Designing a minibinder against a cyanobacterial CheW-like protein

An arginine on a loop of the target is the landmark of this site, with several side chains of the starting binder gathered around it. Beside it lie strands that mix hydrophobic and polar residues. The target is a CheW-like domain-containing protein from Cyanobacteriota, and the binder is a helical minibinder of 69 residues.

Target sequence: MLLLLFHLGDEKYAIDCKQVVEIIPQVLLKKLYQAPEYVAGVFNYRGKIVPAIDLCFIIRGDCCRRCLSTRIMMVNYPMPNGTTRYLGLVAERVTDTLYKPESELIPAELSSNSTPYLGEMIPEQQGMIQRLRVEELLSDSQRAWLLPENRSN

Starting binder: DEEDIFEIFIKIKIRSSDAIEEGDEEELEYLLFIVEKFIKIAKKLKLEGVIRKFKNKIDFFREIIEEEN

Modelled complex:
Amino acid sequence: MLLLLFHLGDEKYAIDCKQVVEIIPQVLLKKLYQAPEYVAGVFNYRGKIVPAIDLCFIIRGDCCRRCLSTRIMMVNYPMPNGTTRYLGLVAERVTDTLYKPESELIPAELSSNSTPYLGEMIPEQQGMIQRLRVEELLSDSQRAWLLPENRSN
Amino acid sequence: DEEDIFEIFIKIKIRSSDAIEEGDEEELEYLLFIVEKFIKIAKKLKLEGVIRKFKNKIDFFREIIEEEN
């Protein structure tokens, strides 16, 4: 599995690079002032308005810092009806990739309604990397608000 | 081999993000040239999904460059 690495605060996370469509610089992000706090804003991708969520806020409760390596990972978000939608994921230190054979991934021991997005753990020389399950990042109500049906992005 | 191309493509996306943020049009045009070379390789290997992704990247680059002008 080829992984895109990033940080949320002091902890390392990853997503499957196969889910990544594009890396968008944060300067293209336009803030939505009346949106929920987990919504980082919107950006224009090839004529489509794509919403972005702040992963630091979702996972840590504090927004991402505006550092040079803070970037938007645009992914294909799986919808319940089997289609996909574009979604931006704002994260810190989006700088590296890592290849790991799937046999080296440690399955998630606990899944819960509060952290359904936690996937496998990836052992590394100086700690562990937590994979996120992109499809579980939004609750049903968050998905309905952010990615309403009958709209394409 | 397809995995290697995919990793290179991800690294190109990171570099292009920096070039866009800094307004570095020379870097964007260089990365566009590199993506066009990879399309030729992907066509020889008959990797249609990869070809589509590279064409989408070219379109994104061109739109960004036009907006800077």
């Amino acid at each position: 599995m080829l992984l895109l690495l990033f940080h949320l605060g002091d902890e390392k996370y990853a997503i499957d690079c196969k889910q990544v469509v594009e890396i968008i610089p944060q300067v293209l992000l336009k803030k939505l002032y009346q949106a929920p706090e987990y919504v980082a804003g919107v950006f224009n991708y090839r004529g489509k308005i794509v919403p972005a969520i702040d992963l630091c806020f979702i996972i840590r409760g504090d927004c991402c810092r505006r550092c040079l390596s803070t970037r938007i990972m645009m992914v294909n978000y799986p919808m319940p009806n089997g289609t996909t939608r574009y979604l931006g994921l704002v994260a810190e230190r989006v700088t590296d990739t890592l290849y790991k054979p799937e046999s080296e991934l440690i399955p998630a021991e606990l899944s819960s309604n509060s952290t359904p997005y936690l996937g496998e753990m990836i052992p590394e020389q100086q700690g562990m990397i937590q994979r996120l399950r992109v499809e579980e990042l939004l609750s049903d109500s968050q998905r309905a608000w952010l990615l309403p049906e009958n709209r394409s992005n | 081999d397809e995995e290697d191309i995919f990793e290179i493509f991800i690294k190109i996306k990171i570099r292009s993000s920096d070039a866009i943020e800094e307004g570095d049009e020379e870097e964007l045009e260089y990365l566009l040239f590199i993506v066009e070379k990879f399309i030729k390789i992907a066509k020889k290997l008959k990797l249609e999904g990869v070809i589509r992704k590279f064409k989408n990247k070219i379109d994104f680059f061109r739109e960004i460059i036009e907006e800077e002008n």

All structures and binding outcomes here come from prediction, and none is measured.

Binder helix 1 runs from target Leu2 and Thr97, across Ile23, to Pro25 and Val27. Helix 3 meets target Glu22, Tyr45 and that arginine, Arg46. Each design mutates the running best, initially the starting binder. Mutated residues always belong to the binder.

1. Phe6 to Trp, Lys57 to Glu and Phe60 to Leu come together. Phe6 rests on target Leu2, Cys17 and Lys18, Lys57 forms a salt bridge with Glu22, and Phe60 covers Glu22, Ile24, Tyr45 and Arg46. Relative to the running best, the set is predicted to be detrimental to binding. No reliable complex emerges. Placing an acid opposite target Glu22 is a plausible cause, though the three effects cannot be separated.

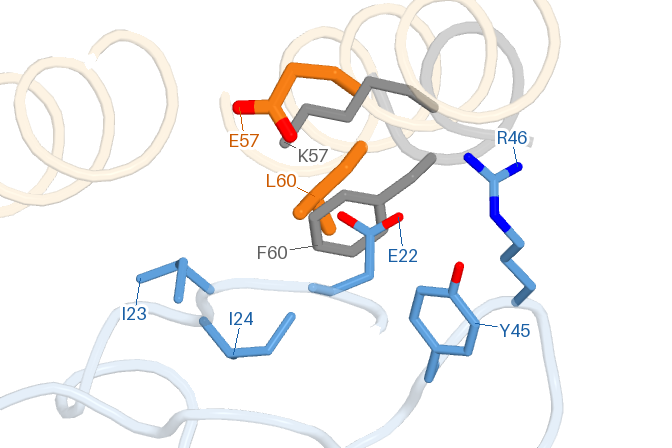
Phe60 to Leu and Lys57 to Glu, with old side chains in gray, new ones in orange, and target Glu22, Ile24, Tyr45 and Arg46 in blue. Here and below, any dashes link polar atoms that lie close in one sampled model; the text follows the consensus of the predictions, so the two can differ.

2. Phe6 to Leu is paired with Ile10 to Met. Phe6 touches target Leu2, Cys17 and Lys18, and Ile10 touches Cys17, Val20 and Thr97. The pair appears to improve predicted binding greatly and becomes the running best. Leu6 keeps only target Lys18, while Met10 adds Leu4 and Ile23. Binder Lys13 trades its salt bridge with target Glu22 for a hydrogen bond to the Val20 backbone. Flexible methionine probably fits this hydrophobic patch better than branched isoleucine, although Leu6 may share the credit.

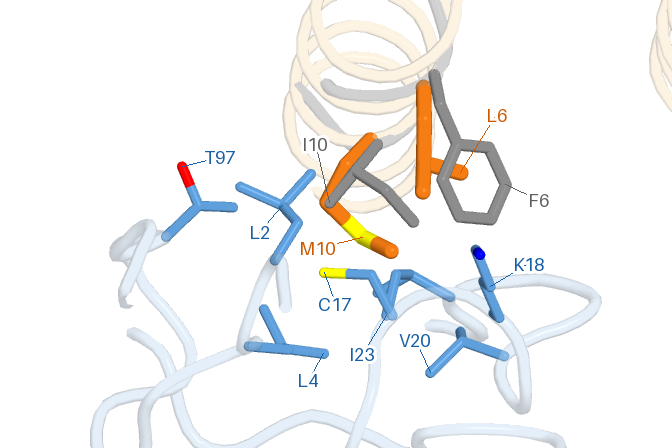
Ile10 to Met and Phe6 to Leu, with target Leu4, Cys17, Lys18, Val20 and Ile23.

3. Lys57 to Asn and Phe60 to Glu replace the lysine paired with target Glu22 and the ring lying over Ile24 and Tyr45. Taken together, they appear to strongly disfavor binding in the model. The binder cannot be placed with confidence, so no contacts explain the result. A more negative helix 3 may sit poorly beside target Glu22.

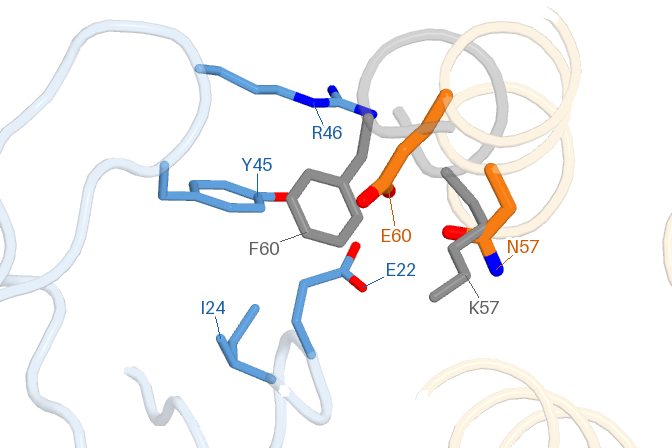
Phe60 to Glu and Lys57 to Asn, with target Glu22, Ile24, Tyr45 and Arg46.

4. Glu7 to Trp, Asp18 to Asn and Asp59 to Glu alter three polar contacts: a hydrogen bond to target Thr97 and salt bridges to Arg71 and Arg46, respectively. The combination is expected to be highly detrimental to binding. It gives no dependable bound structure, and disturbing several polar anchors at once may be the reason.

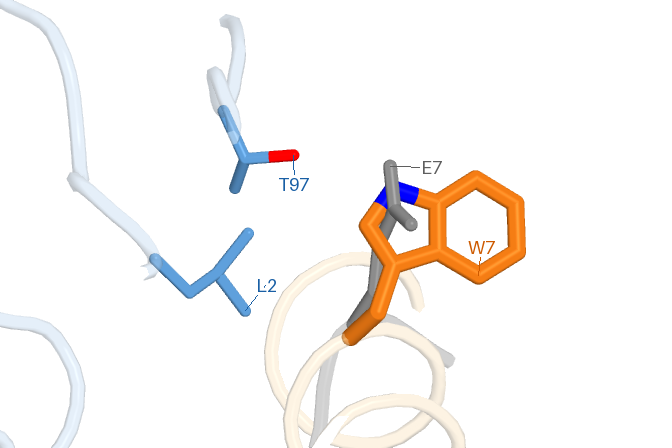
Glu7 to Trp, with target Leu2 and Thr97.

5. Glu21 to Asp and Asp59 to Glu change length while conserving charge. Glu21 lies against target Pro25 and Val27 and hydrogen-bonds to the Val27 backbone, while Asp59 pairs with Arg46. The mutations appear to impair predicted binding severely. Glu59 retains the salt bridge, but Asp21 loses the backbone bond. Shorter reach at position 21 is therefore the likelier problem.

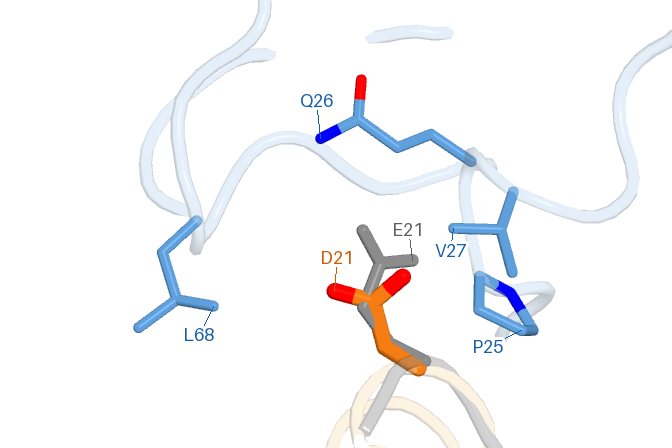
Glu21 to Asp, with target Pro25, Gln26 and Val27.

6. Glu21 to Arg and Phe60 to Glu replace the acid bonded to target Val27 and the ring spanning Glu22, Ile24, Tyr45 and Arg46. As a pair they appear about neutral for computed binding, so the running best stays. Arg21 bonds to the backbone of target Leu68, close to the like-charged Arg71. Glu60 loses the ring's packing and approaches target Glu22, while binder Glu63 gains a salt bridge to Arg46. Gains may offset losses, but the contacts do not readily explain such tolerance.

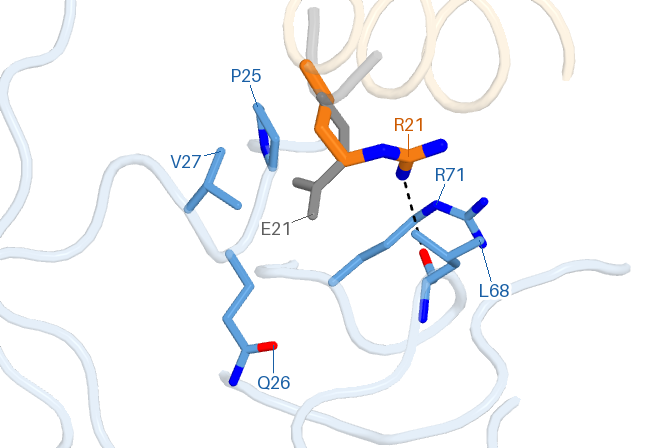
Glu21 to Arg, with target Val27, Leu68 and Arg71.

7. Glu7 to Arg comes with Ile20 to Phe. Glu7 touches target Leu2 and bonds to Thr97, and Ile20 sits on Pro25. Against the running best, this is predicted to be very detrimental to binding. Phe20 extends to target Val27 and Leu28, but Arg7 loses the Thr97 bond and binder Ser17 leaves target Ile23. The added hydrophobic contact apparently cannot make up for these losses.

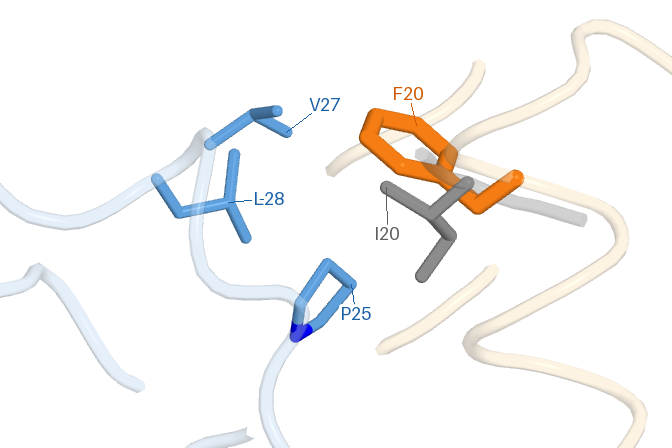
Ile20 to Phe, with target Pro25, Val27 and Leu28.

8. Glu3 to Trp and Glu7 to Phe put aromatic rings near the start of helix 1. Glu3 only grazes target Leu2, Lys18 and Tyr99, whereas Glu7 bonds to Thr97. The pair appears to impair modelled binding sharply, leaving no trustworthy complex. Phenylalanine cannot reproduce the hydrogen bond, which may be part of the cause.

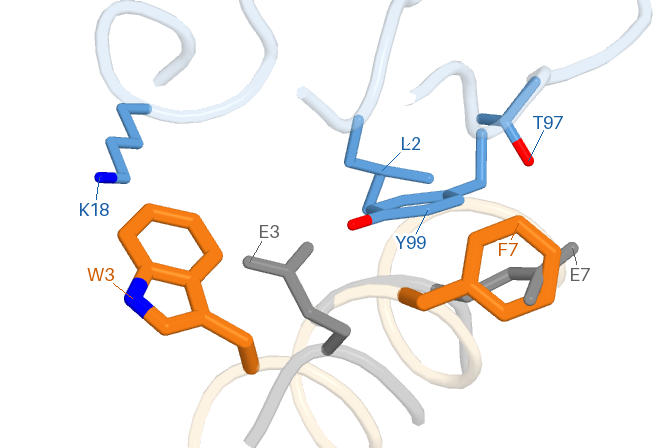
Glu3 to Trp and Glu7 to Phe, with target Leu2, Lys18, Thr97 and Tyr99.

9. This design combines Glu7 to Val, Glu21 to Gln and Ile64 to Glu. The original glutamates bond to target Thr97 and Val27, and Ile64 just brushes Leu28. Taken as a set, the mutations appear to disfavor predicted binding. Val7 still touches target Leu2 and Gln21 still touches Val27, but both hydrogen bonds vanish, which probably contributes. Glu64 finds no lasting partner.

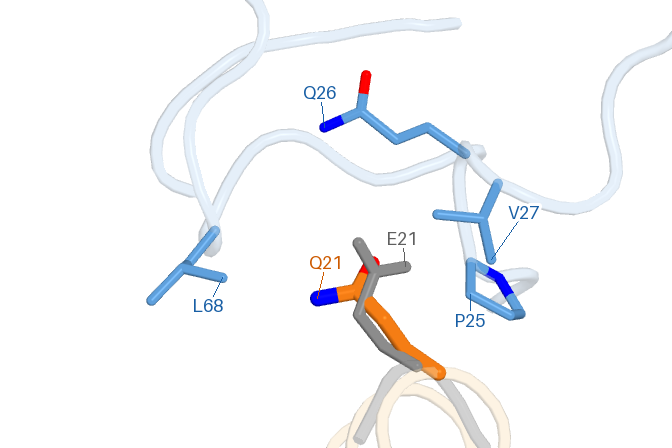
Glu21 to Gln, with target Pro25, Gln26 and Val27.

10. The mutations are Glu7 to Tyr, Lys13 to Asp and Phe60 to Tyr. Glu7 bonds to target Thr97, Lys13 bonds to the Val20 and Val21 backbone, and Phe60 covers the patch around Tyr45. The set is expected to be detrimental to binding. Tyr60 preserves the ring's contacts, while Tyr7 loses its bond. Asp13 bonds instead to the backbone of target Ile23 and sits near the acidic Glu22. Positions 7 and 13 look the likelier culprits.

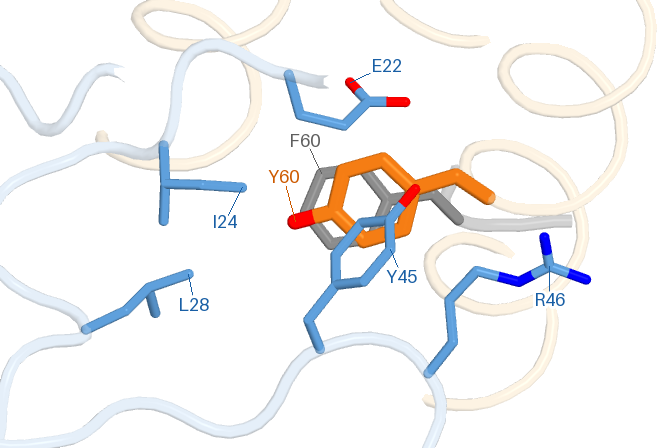
Phe60 to Tyr, with target Glu22, Ile24, Tyr45 and Arg46.

11. Glu3 to Tyr, Ser17 to Arg and Asp59 to Gly change a marginal contact near target Tyr99, a small residue against Ile23 and a salt bridge to Arg46. They appear to impair predicted binding greatly, and the binder's position becomes uncertain. Arginine may crowd the interface, while glycine removes a charge and tends to destabilize helices.

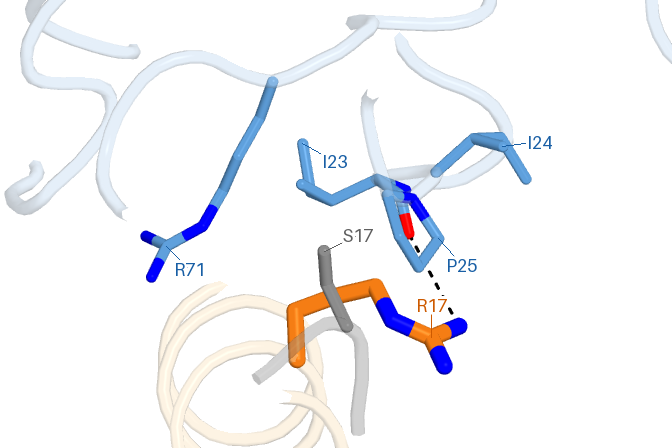
Ser17 to Arg, with target Ile23, Pro25 and Arg71.

12. Ser17 to Arg now comes with Glu3 to Gln. Ser17 rests on target Ile23, and Glu3 hardly reaches Leu2, Lys18 or Tyr99. Together the two appear to strongly disfavor computed binding, again without a credible complex. Since the change at position 3 is mild and peripheral, suspicion falls on Arg17, which brings bulk and a positive charge toward target Ile23 and Arg71.

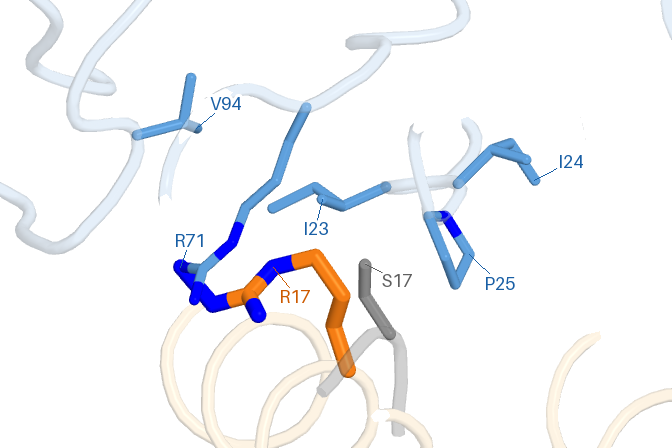
Ser17 to Arg, with target Ile23, Pro25, Arg71 and Val94.

13. Glu63 to Lys reverses the charge of a residue lying against target Arg46. Relative to the running best, it is predicted to be highly detrimental to binding. Lys63 makes only glancing contact with target Arg46 and Gly47, and binder Asp59 and Phe60 both lose their packing against the arginine. Charge repulsion probably loosens the whole cluster.

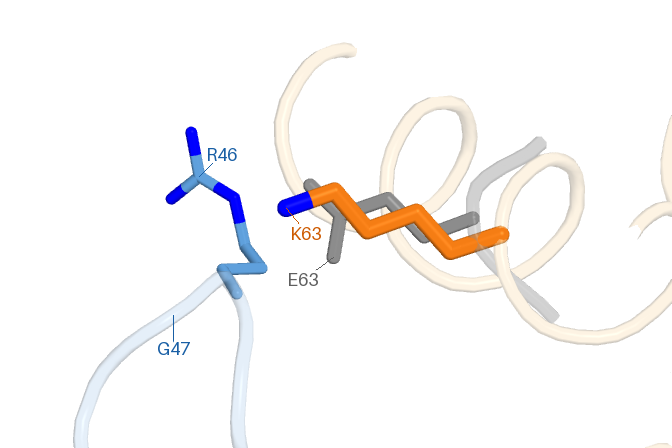
Glu63 to Lys, with target Arg46 and Gly47.

14. Glu3 to Met, Glu36 to Lys and Phe60 to Tyr involve all three helices. Glu3 skims target Leu2, Lys18 and Tyr99, Glu36 has no stable target contact, and Phe60 covers the Tyr45 patch. The set appears to improve predicted binding and becomes the running best. Met3 settles against target Leu2 and Tyr99, Tyr60 keeps Glu22, Tyr45 and Arg46, and binder Asn56 gains a hydrogen bond to Tyr45. Lys36 stays off the interface. The new packing and hydrogen bond could both help, but no mutation is isolated.

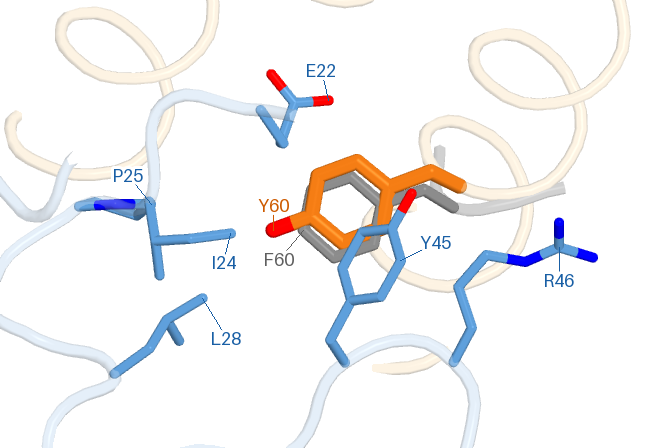
Phe60 to Tyr, with target Glu22, Ile24, Tyr45 and Arg46.

15. Lys57 to Arg conserves the charge of a side chain that lies along target Glu22 and pairs with it. Taken on its own, it appears to disfavor modelled binding. Arg57 keeps the salt bridge but loses the packing, and binder Asn56 loses its bonds to target Tyr45 and Arg46. The broader guanidinium group may disturb its neighbor.

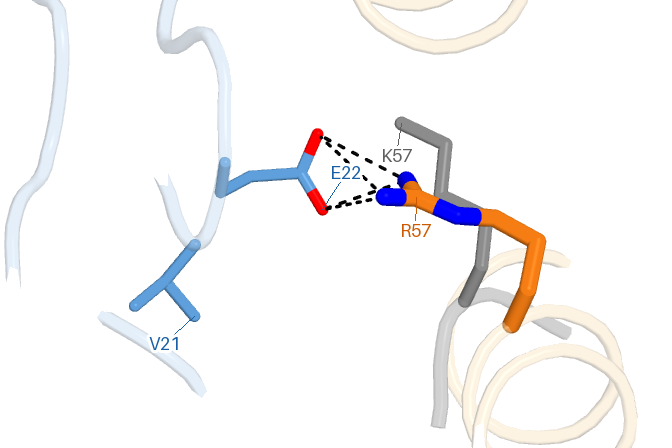
Lys57 to Arg, with target Val21 and Glu22.

16. Glu7 to Asp shortens the acid that touches target Leu2 and bonds to Thr97. It is predicted to be roughly neutral for binding and is not carried forward. Asp7 keeps both interactions, although binder Ile14 and Glu21 lose some contact. Either acid seems able to accept the threonine's hydrogen bond.

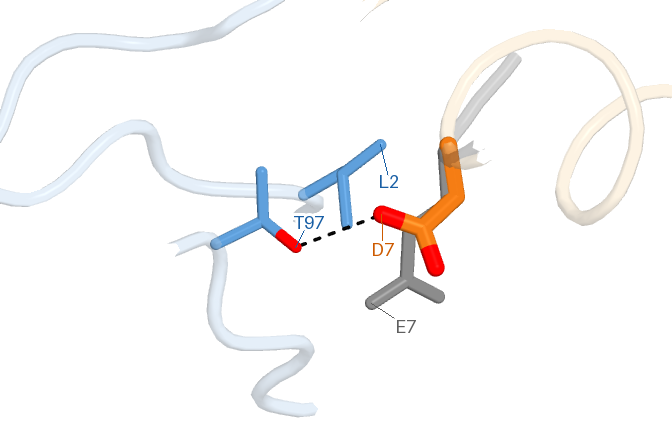
Glu7 to Asp, with target Leu2 and Thr97.

17. Glu21 to Asp is joined by Asp59 to Ser and Glu63 to Leu. Glu21 now bonds to the backbone of target Gln26 and Val27, and the other two acids form salt bridges with Arg46. The set appears to impair computed binding severely. Asp21 scarcely reaches the target. Ser59 hydrogen-bonds to target Arg46 and Leu63 touches it, but neither balances its charge. Losses at both sites probably add up.

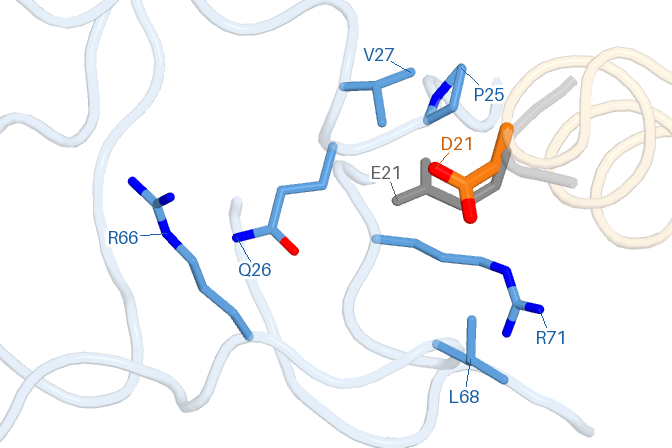
Glu21 to Asp, with target Pro25, Gln26, Val27 and Arg71.

18. Ile14 to Tyr enlarges a residue that meets target Leu4, Thr95 and Asp96. By itself, it appears to strongly disfavor predicted binding. Tyr14 adds target Ile23, Val94 and Thr97 and bonds to the Asp96 backbone, yet binder Glu21 loses its backbone bonds. The ring may shift helix 1, gaining local contact at the expense of an anchor two turns away.

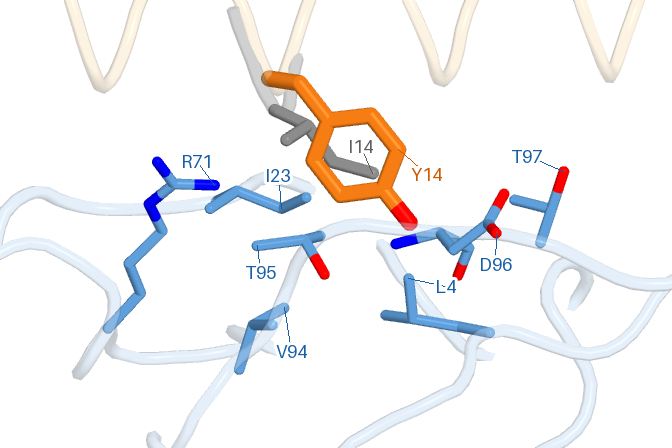
Ile14 to Tyr, with target Leu4, Ile23, Val94, Thr95 and Asp96.

19. Lys57 to His replaces the lysine salt-bridged to target Glu22. Relative to the running best, it is predicted to be highly beneficial for binding, and it is kept. His57 lies against target Glu22 and hydrogen-bonds to it. Binder Phe61 now reaches Glu22 too, and Tyr60 regains target Ile24, although Asn56 loses its bond to Tyr45. The compact ring probably lets helix 3 sit more snugly while still giving the acid a partner.

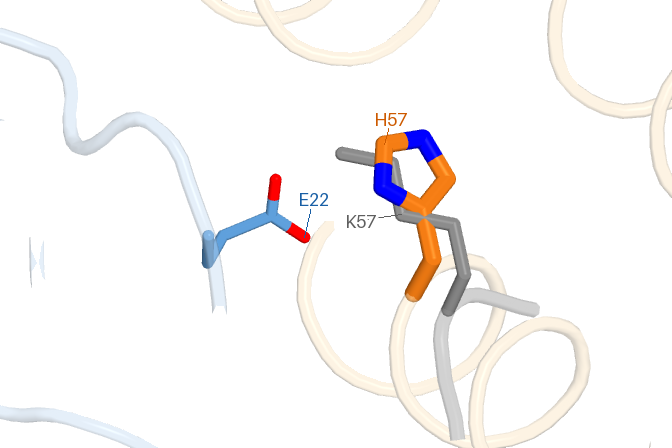
Lys57 to His, with target Glu22.

Design 19 is the overall best, with a confidently modelled interface and far better predicted binding than the start. It carries Glu3 to Met, Phe6 to Leu, Ile10 to Met, Glu36 to Lys, Lys57 to His and Phe60 to Tyr.

Final binder: DEMDILEIFMKIKIRSSDAIEEGDEEELEYLLFIVKKFIKIAKKLKLEGVIRKFKNHIDYFREIIEEEN

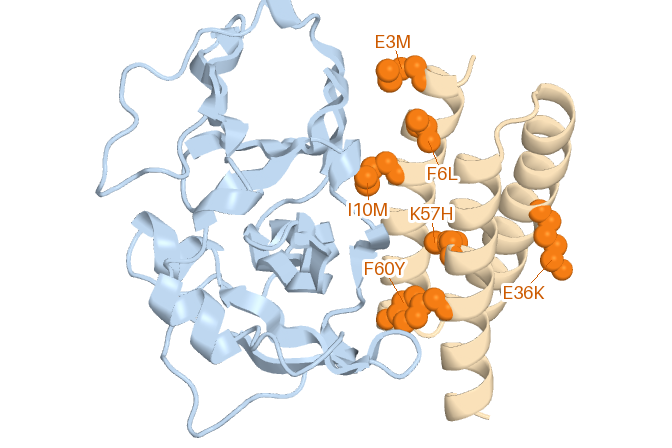
The final complex, with the target in pale blue, the binder in pale orange and side chains that differ from the start as orange spheres.

On binder helix 1, the predictions favor flexible hydrophobic side chains: Met10 in the patch formed by target Leu4, Cys17, Val20 and Ile23, and Met3 against Leu2 and Tyr99. Both arrive with other mutations, so their individual value is inferred. The favored designs also keep their polar anchors, with an acid at 7 for target Thr97, Lys13 for the Val20 and Val21 backbone, Asp18 for Arg71, and Glu21 reaching the Gln26 and Val27 backbone.

On helix 3, the predictions favor histidine at 57 opposite target Glu22, ahead of lysine and then arginine. They also favor keeping binder Asn56, Asp59 and Glu63 around target Arg46. An aromatic ring at 60 suits the Ile24 and Tyr45 patch, although one design holds level without it.

The clearest things to avoid are lysine at 63 and tyrosine at 14. Combined mutations also argue against arginine at 17, aspartate at 21 and removing the acid at 7. Across these models, extra bulk does not pay when it costs an existing polar anchor.